Interviewer: The target is a C40 family peptidase from Bacteroidota, possibly one domain of it: MLNHRLLTFLESWYGTRYRYGGIDSTGIDCSAFVQSFLVTLYGVMLPRTSQEQFTQCRKIKKSALQEGDLVFFRTQRKKAVSHVGVYLRNNKFAHASTSSGVMISDLDESYYSARFAGAGRYRMENESSR

The starting minibinder is: MSDKEFFKKFVYRLFERLERKLAESSDGEDAEEEIKNAVKFIISLYMALEGMPPSEAAREIAKAFAEYLKAQ

This is the structural model for those sequences.
Amino acid sequence: MLNHRLLTFLESWYGTRYRYGGIDSTGIDCSAFVQSFLVTLYGVMLPRTSQEQFTQCRKIKKSALQEGDLVFFRTQRKKAVSHVGVYLRNNKFAHASTSSGVMISDLDESYYSARFAGAGRYRMENESSR
Amino acid sequence: MSDKEFFKKFVYRLFERLERKLAESSDGEDAEEEIKNAVKFIISLYMALEGMPPSEAAREIAKAFAEYLKAQ
């Protein structure tokens, strides 16, 4: 079953370059991309940073990931979460990559697998069906 | 509209964007990067949504692109 609203969202953001602190189509960072995703698809407001997004989410197991859940990474030397994306299906997630902008990557790629910090959910199952 | 038809139209719009970028590019390195990114994005969508292996996803892209060109 295909989520048309999710694909429309991805189409509107495809090709957007990364910009630290960026919040719009001229340049966006990872946590702002996730903010835009959640507000557009579910009407849910998120904290601005990926660490805050991780702290406040409902934690879920990686094996329980569903389309629209968040995936978090530690991509810097600090312990704090520093990157976030939106899970699609089949181990793929969409995110604003620092090197490539908005793109799709795989959780099993060695870079992301080694840096995986956790998974979280903000949307309520009942709200996604309304 | 069926999910299959919706996804086909979605992919066609991405092909249109790619063609526009290629027509506007005078820098071979910029054009090559845009092609790589667009192809990777579409392959990743096929793999995510259809669960197919990379080689099969690449064949599906080639087929969809051939169909797109015929529709132009």

Designer: All structures and binding effects here are computational predictions, with no experimental measurements behind them.

Interviewer: What does L49N do to the binder?

Designer: The modelled interface improves greatly, and this becomes the parent, the design that later steps build on. Leu49, on the second helix, rests against the target's Leu2 and Leu7. Asn49 instead meets Met1 and hydrogen bonds to the Leu2 backbone, while its own backbone bonds to the target's Arg89. Binder Asp3 shifts from Leu2 to Met1. A small amide probably suits the exposed backbone here.

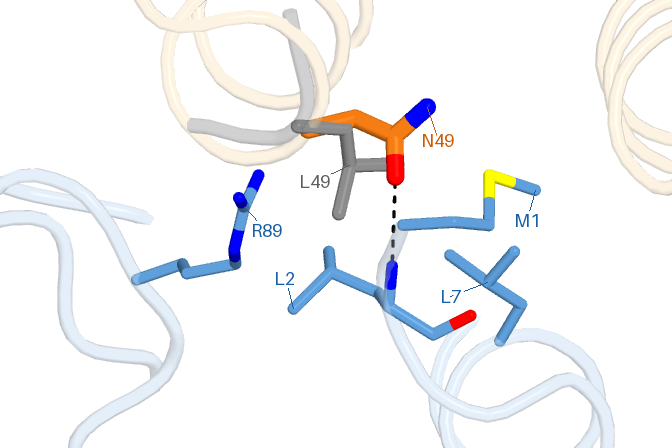
L49N beside target Met1, Leu2, Leu7 and Arg89, with the old side chain gray, the new one orange and target residues blue. These views use one predicted model apiece and draw its polar contacts as dashes; the text counts only contacts that most of the models share.

Interviewer: And F10Y, on the first helix?

Designer: It is predicted to be harmless, but no gain, so Phe10 stays. Both rings lie against the target's Leu7 and Glu11, and tyrosine adds hydrogen bonding to their backbone. Meanwhile, binder Ala38 loses its backbone bond to target Tyr14, which may offset that.

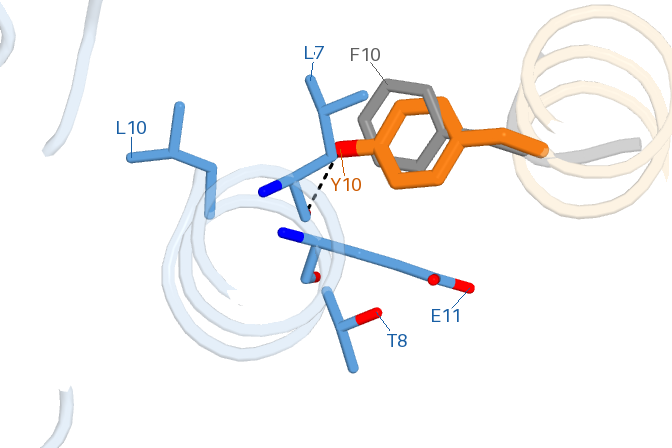
F10Y with target Leu7, Thr8, Leu10 and Glu11.

Interviewer: What about reversing a charge with E33K?

Designer: The modelled interface is essentially unchanged, and the parent stands. Neither glutamate nor lysine at this second-helix position keeps in contact with the target, so the charge seems to matter little.

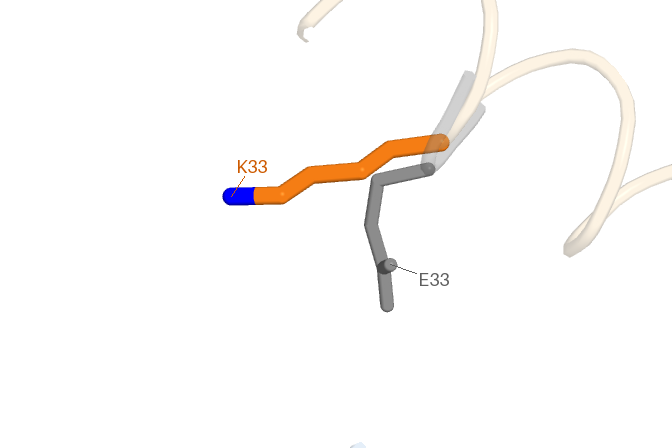
E33K, with no target residue close enough to draw.

Interviewer: How does L18A fare?

Designer: It is predicted to be harmful and is dropped. Contacts don't explain this, since neither side chain settles against the target. Leu18 may support the binder's own fold from the first helix, but that is an inference.

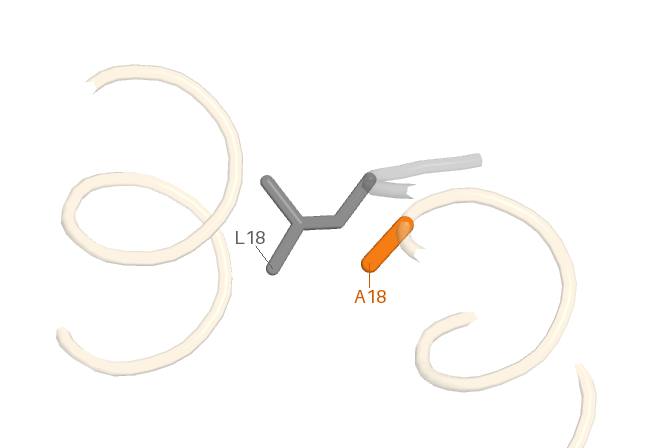
L18A, with no target residue near enough to show.

Interviewer: What happens with F6W?

Designer: The substitution is predicted to be harmless, without earning a place. Tryptophan covers the same target residues as phenylalanine, His4 and Leu7, while a few contacts elsewhere come and go. This patch of target helix apparently accepts a larger ring without rewarding it.

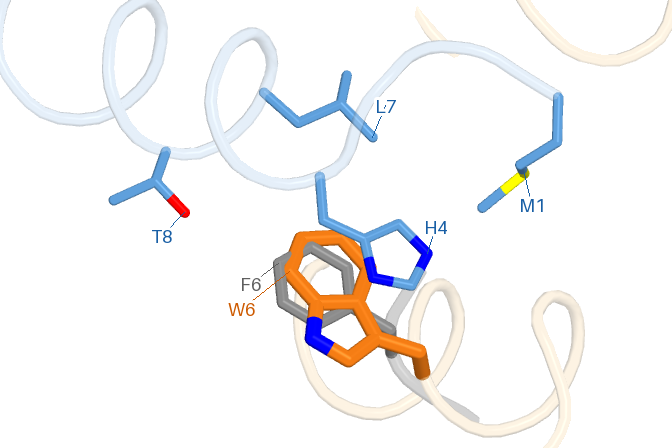
F6W near target Met1, His4, Leu7 and Thr8.

Interviewer: And S44E, on the second helix?

Designer: The modelled interface deteriorates severely, so serine stays. Ser44 sits against Ile104 on a target strand. With glutamate, the complex has no reliable predicted arrangement, so I can't describe new contacts. Burying a charge beside that hydrophobic residue could be the problem.

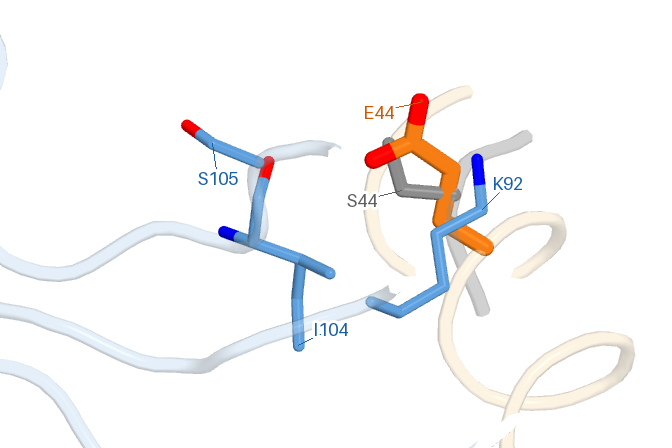
S44E with target Lys92, Ile104 and Ser105.

Interviewer: What comes of swapping isomers with L14I?

Designer: It is predicted to be harmful, and leucine remains. Leu14, on the first helix, only grazes the target's Glu11 in this parent. Isoleucine leans on target Tyr14, but binder Arg17 loses its hydrogen bond to that tyrosine's backbone. The different side-chain shape may disturb the local fit.

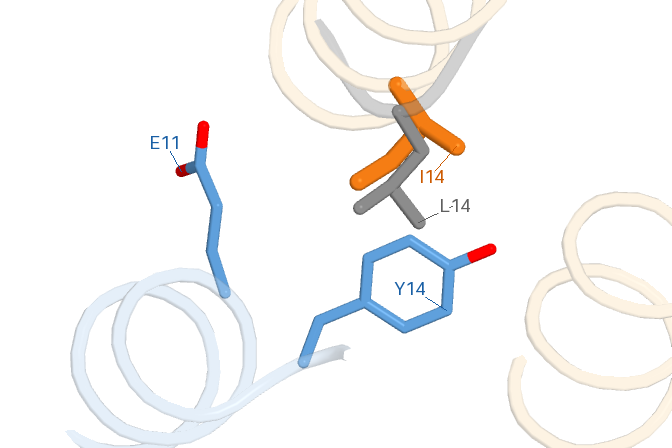
L14I beside target Glu11 and Tyr14.

Interviewer: Near the binder's N-terminus, what does D3L do?

Designer: The modelled interface deteriorates sharply, and the substitution is discarded. Asp3 touches the target's Met1 and hydrogen bonds to His4. Leucine keeps the Met1 contact but cannot make that side-chain bond, which suggests the polar link matters.

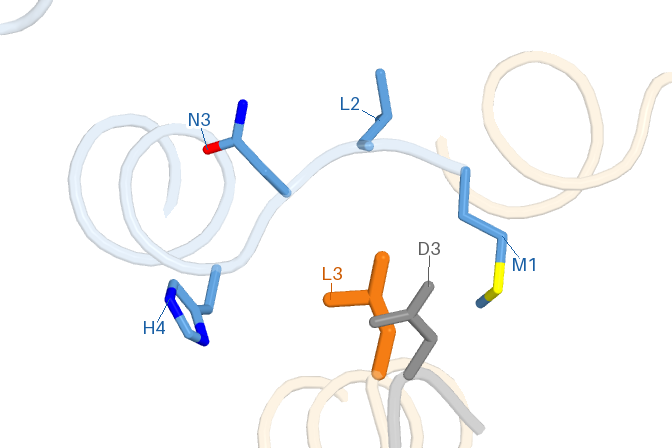
D3L with target Met1, Leu2, Asn3 and His4.

Interviewer: What about N49M?

Designer: It is predicted to be very harmful, so Asn49 stays. Methionine lies against the target's Leu2 and Leu7, much as the original leucine does. The backbone bond to target Arg89 survives, but this position loses its Met1 contact and its bond to the Leu2 backbone. Binder Asp3 takes up that bond, evidently without compensating. Both hydrophobic options thus point to the value of the amide.

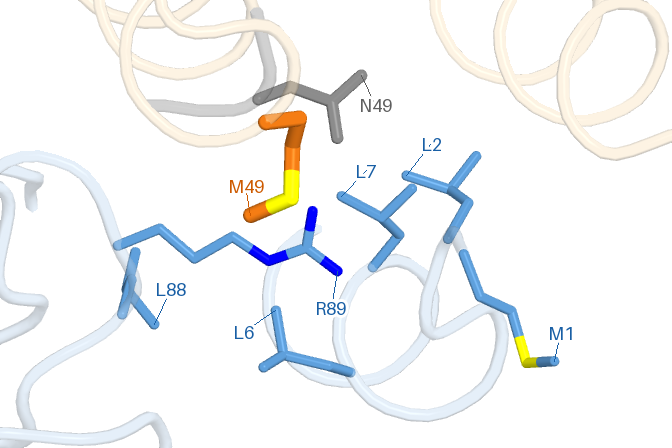
N49M among target Met1, Leu2, Leu7 and Arg89.

Interviewer: How do L14M and E34D do together?

Designer: The modelled interface deteriorates, and neither is kept. Met14 rests on the target's Tyr14, where leucine only brushes Glu11. On the second helix, Glu34 has no lasting target contact, and Asp34 scarcely reaches Tyr14. These contacts don't explain the loss, and I can't assign it to either substitution.

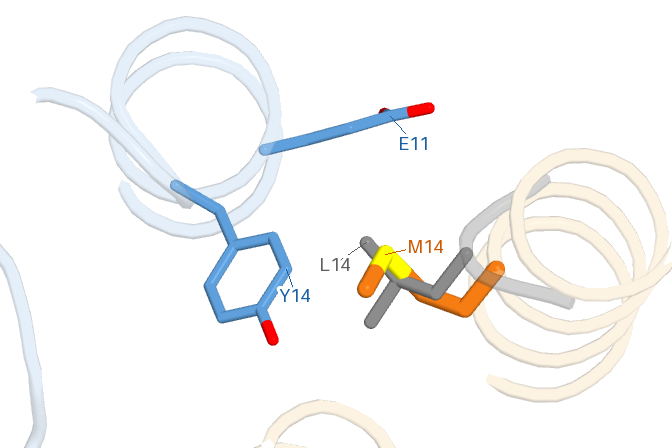
L14M near target Glu11 and Tyr14.

Interviewer: And the pair R17K and S44N?

Designer: The pair is predicted to be helpful and gives the new parent. Asn44 keeps serine's contact with target Ile104, hydrogen bonds to its backbone and reaches Lys92. On the first helix, Lys17 lies against the target's Glu11 and Tyr14, without arginine's bonds to their backbone. Binder Leu14 now settles against those same residues, and Asn37 bonds to target Ser100. A neutral amide plausibly suits the strand's backbone, but neither substitution can be credited alone.

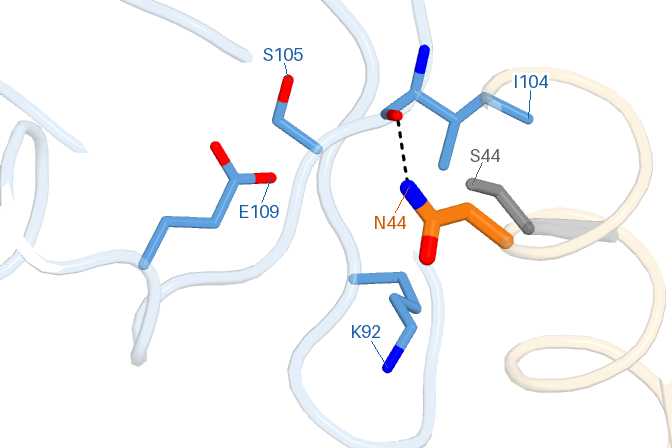
S44N with target Lys92, Ile104, Ser105 and Glu109.

Interviewer: What does D3H do to that parent?

Designer: It is predicted to be harmful, and aspartate is retained. Histidine touches the target's Met1 and His4 but doesn't reproduce the hydrogen bond to His4. Leucine lacks it too, so that bond, or aspartate's negative charge, looks important.

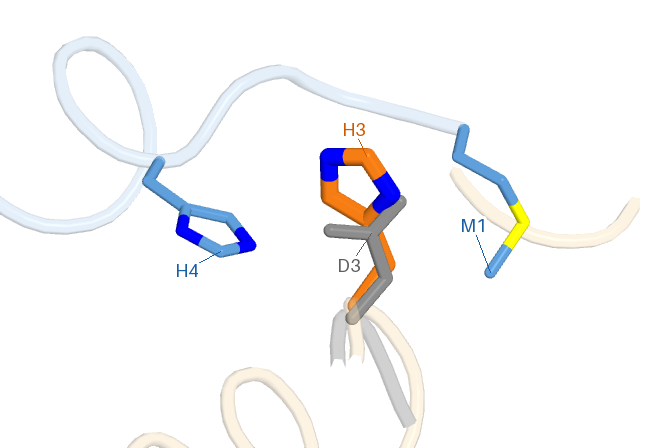
D3H beside target Met1 and His4.

Interviewer: How about F10I?

Designer: The modelled interface improves, and Ile10 joins the parent. It contacts the target's Leu7 and Glu11 just as phenylalanine does, and the differences appear elsewhere. Binder Lys17 gains a salt bridge to Glu11 and a bond to its backbone, while binder Phe41 reaches target Leu10. The smaller side chain may let its neighbours seat more closely.

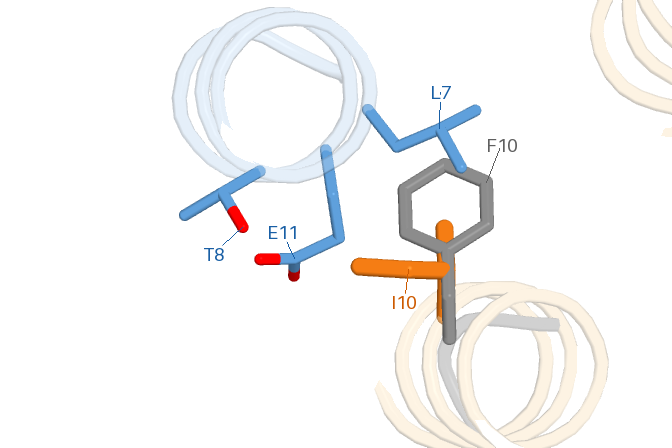
F10I with target Leu7, Thr8 and Glu11.

Interviewer: What follows from N37D with E50Y, both on the second helix?

Designer: The modelled interface holds about level, so the parent stays. Asp37 gives up asparagine's hydrogen bond to target Ser100 and its contact with Met103, and just brushes Tyr14. Tyr50 leans on the target's Met1, whereas Glu50 only skims Arg89 and Asn90. Binder Lys40 loses its salt bridge to target Glu109, but Lys17 and Ala38 gain bonds to target Tyr14. The gains and losses may cancel.

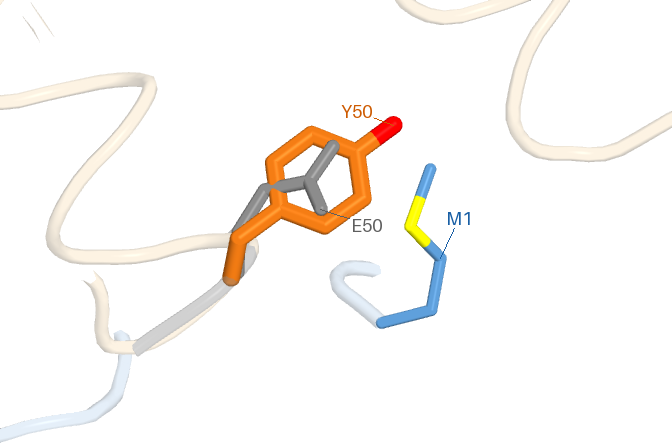
E50Y next to target Met1.

Interviewer: What does an aromatic ring do in L14F?

Designer: It is predicted to be harmful and isn't adopted. Phenylalanine touches the target's Glu11 and Tyr14, as leucine does. Despite new hydrogen bonds elsewhere, binder Asn37 loses target Met103, Lys40 loses Glu109, and Phe41 loses Leu10. The ring may nudge the second helix out of place. Given isoleucine's result as well, leucine's particular shape seems to matter.

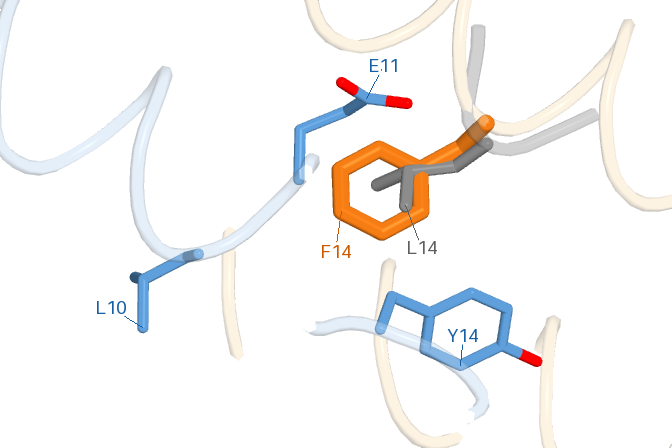
L14F among target Leu10, Glu11 and Tyr14.

Interviewer: And R13K, on the first helix?

Designer: This one is predicted to be harmless, with no advantage, so Arg13 remains. Both side chains are long and positive, and both lie against the target's acidic Glu11, which probably makes them interchangeable.

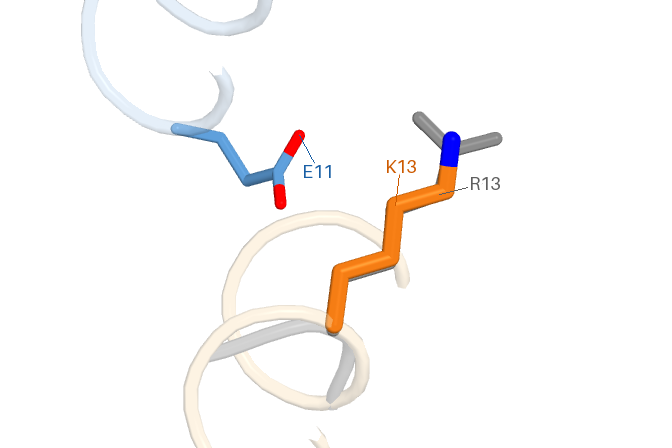
R13K beside target Glu11.

Interviewer: What about K4A combined with K21M?

Designer: The modelled interface neither improves nor deteriorates appreciably, and the parent is unchanged. Both sit on the first helix. Position 4 only grazes the target's Met1 as lysine or alanine. Met21 rests on the target's loop residue Gly15, which lysine hardly reaches, and binder Lys17 and Ala38 gain bonds to target Tyr14. These additions at the rim seem to count for little.

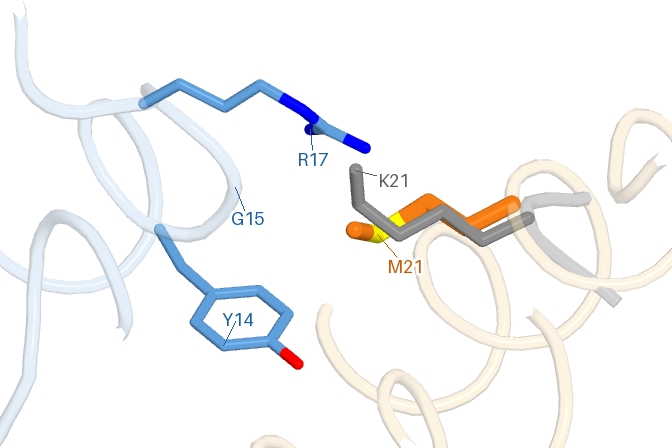
K21M near target Tyr14, Gly15 and Arg17.

Interviewer: How does N37D fare alongside M47Q?

Designer: The pair is predicted to be harmless, but no better, and is left out. This time Asp37 keeps asparagine's contacts with target Ser100 and Met103 and adds a salt bridge to the target's Arg17. Gln47 and binder Asn44 both gain hydrogen bonds to target Lys92. Exposed polar groups already bond well to water, which may explain the lack of benefit.

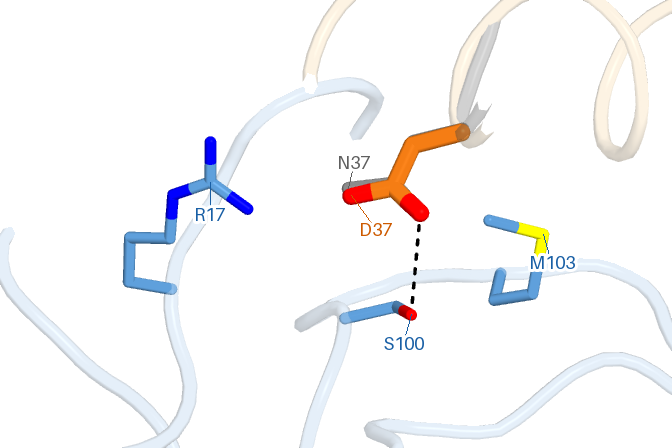
N37D with target Arg17, Ser100 and Met103.

Interviewer: And M47Q alone?

Designer: Again the modelled interface is much the same, so Met47 stays. Both side chains lie along the target's Lys92, with the backbone bonded to target Asn90. The extra bonds to Lys92 recur, while binder Asn49 stops resting against target Leu2. Either long, uncharged side chain appears adequate.

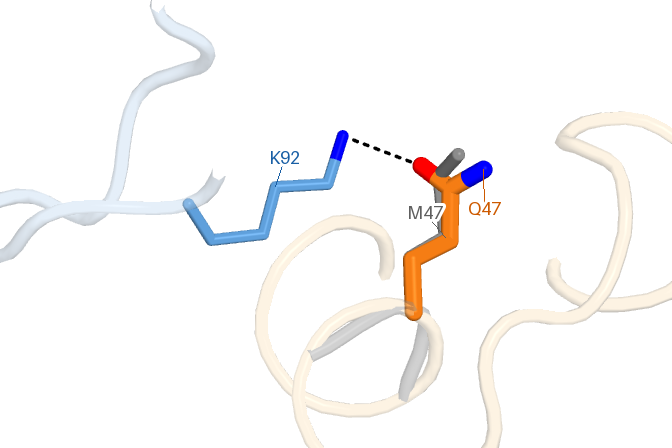
M47Q beside target Lys92.

Interviewer: Which design comes out best overall?

Designer: The parent carrying F10I, R17K, S44N and L49N. Its modelled interface is greatly improved over the start and is confidently predicted. Its sequence is: MSDKEFFKKIVYRLFEKLERKLAESSDGEDAEEEIKNAVKFIINLYMANEGMPPSEAAREIAKAFAEYLKAQ

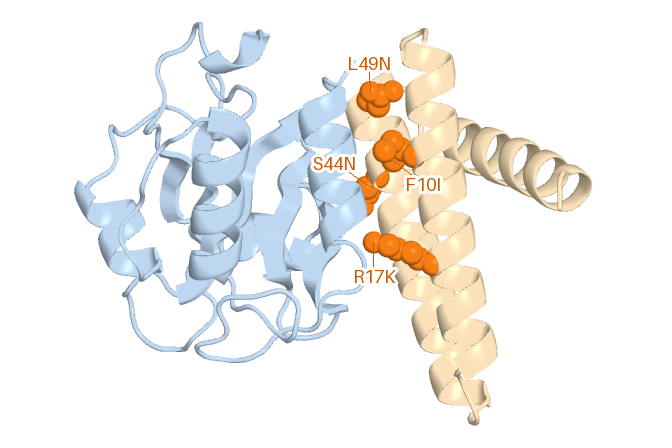
The final complex, with the target pale blue, the binder pale orange and the side chains that differ from the start as orange spheres.

Interviewer: So what does this target want from a binder?

Designer: The predictions favor a hydrophobic centre flanked by well-placed polar groups. On the binder's first helix, Phe6, Phe7, Ile10 and Leu14 cover the target's stretch from His4 to Tyr14. Position 6 accepts either ring tried, position 10 does best with compact isoleucine, and position 14 with leucine. On the second helix, Phe41 spans the target's Leu10, Tyr14 and Val102 to Ile104, and Leu45 meets Leu7 and Ile104, though neither is varied here.

Among polar positions, the clearest predicted preferences are Asn49 at the target's Leu2 backbone and Asp3 at its His4. Asn44 at the Ile104 backbone and Lys17 at Glu11 are favored as a pair. The binder's backbone at 47 to 49 also bonds to target Arg89 and Asn90, while the side chains at 13, 33 and 47 tolerate the substitutions tried.

The predictions argue against leucine or methionine at 49, leucine or histidine at 3, glutamate at 44, and isoleucine or phenylalanine at 14. They also favor keeping Leu18, even though it has no steady contact with the target.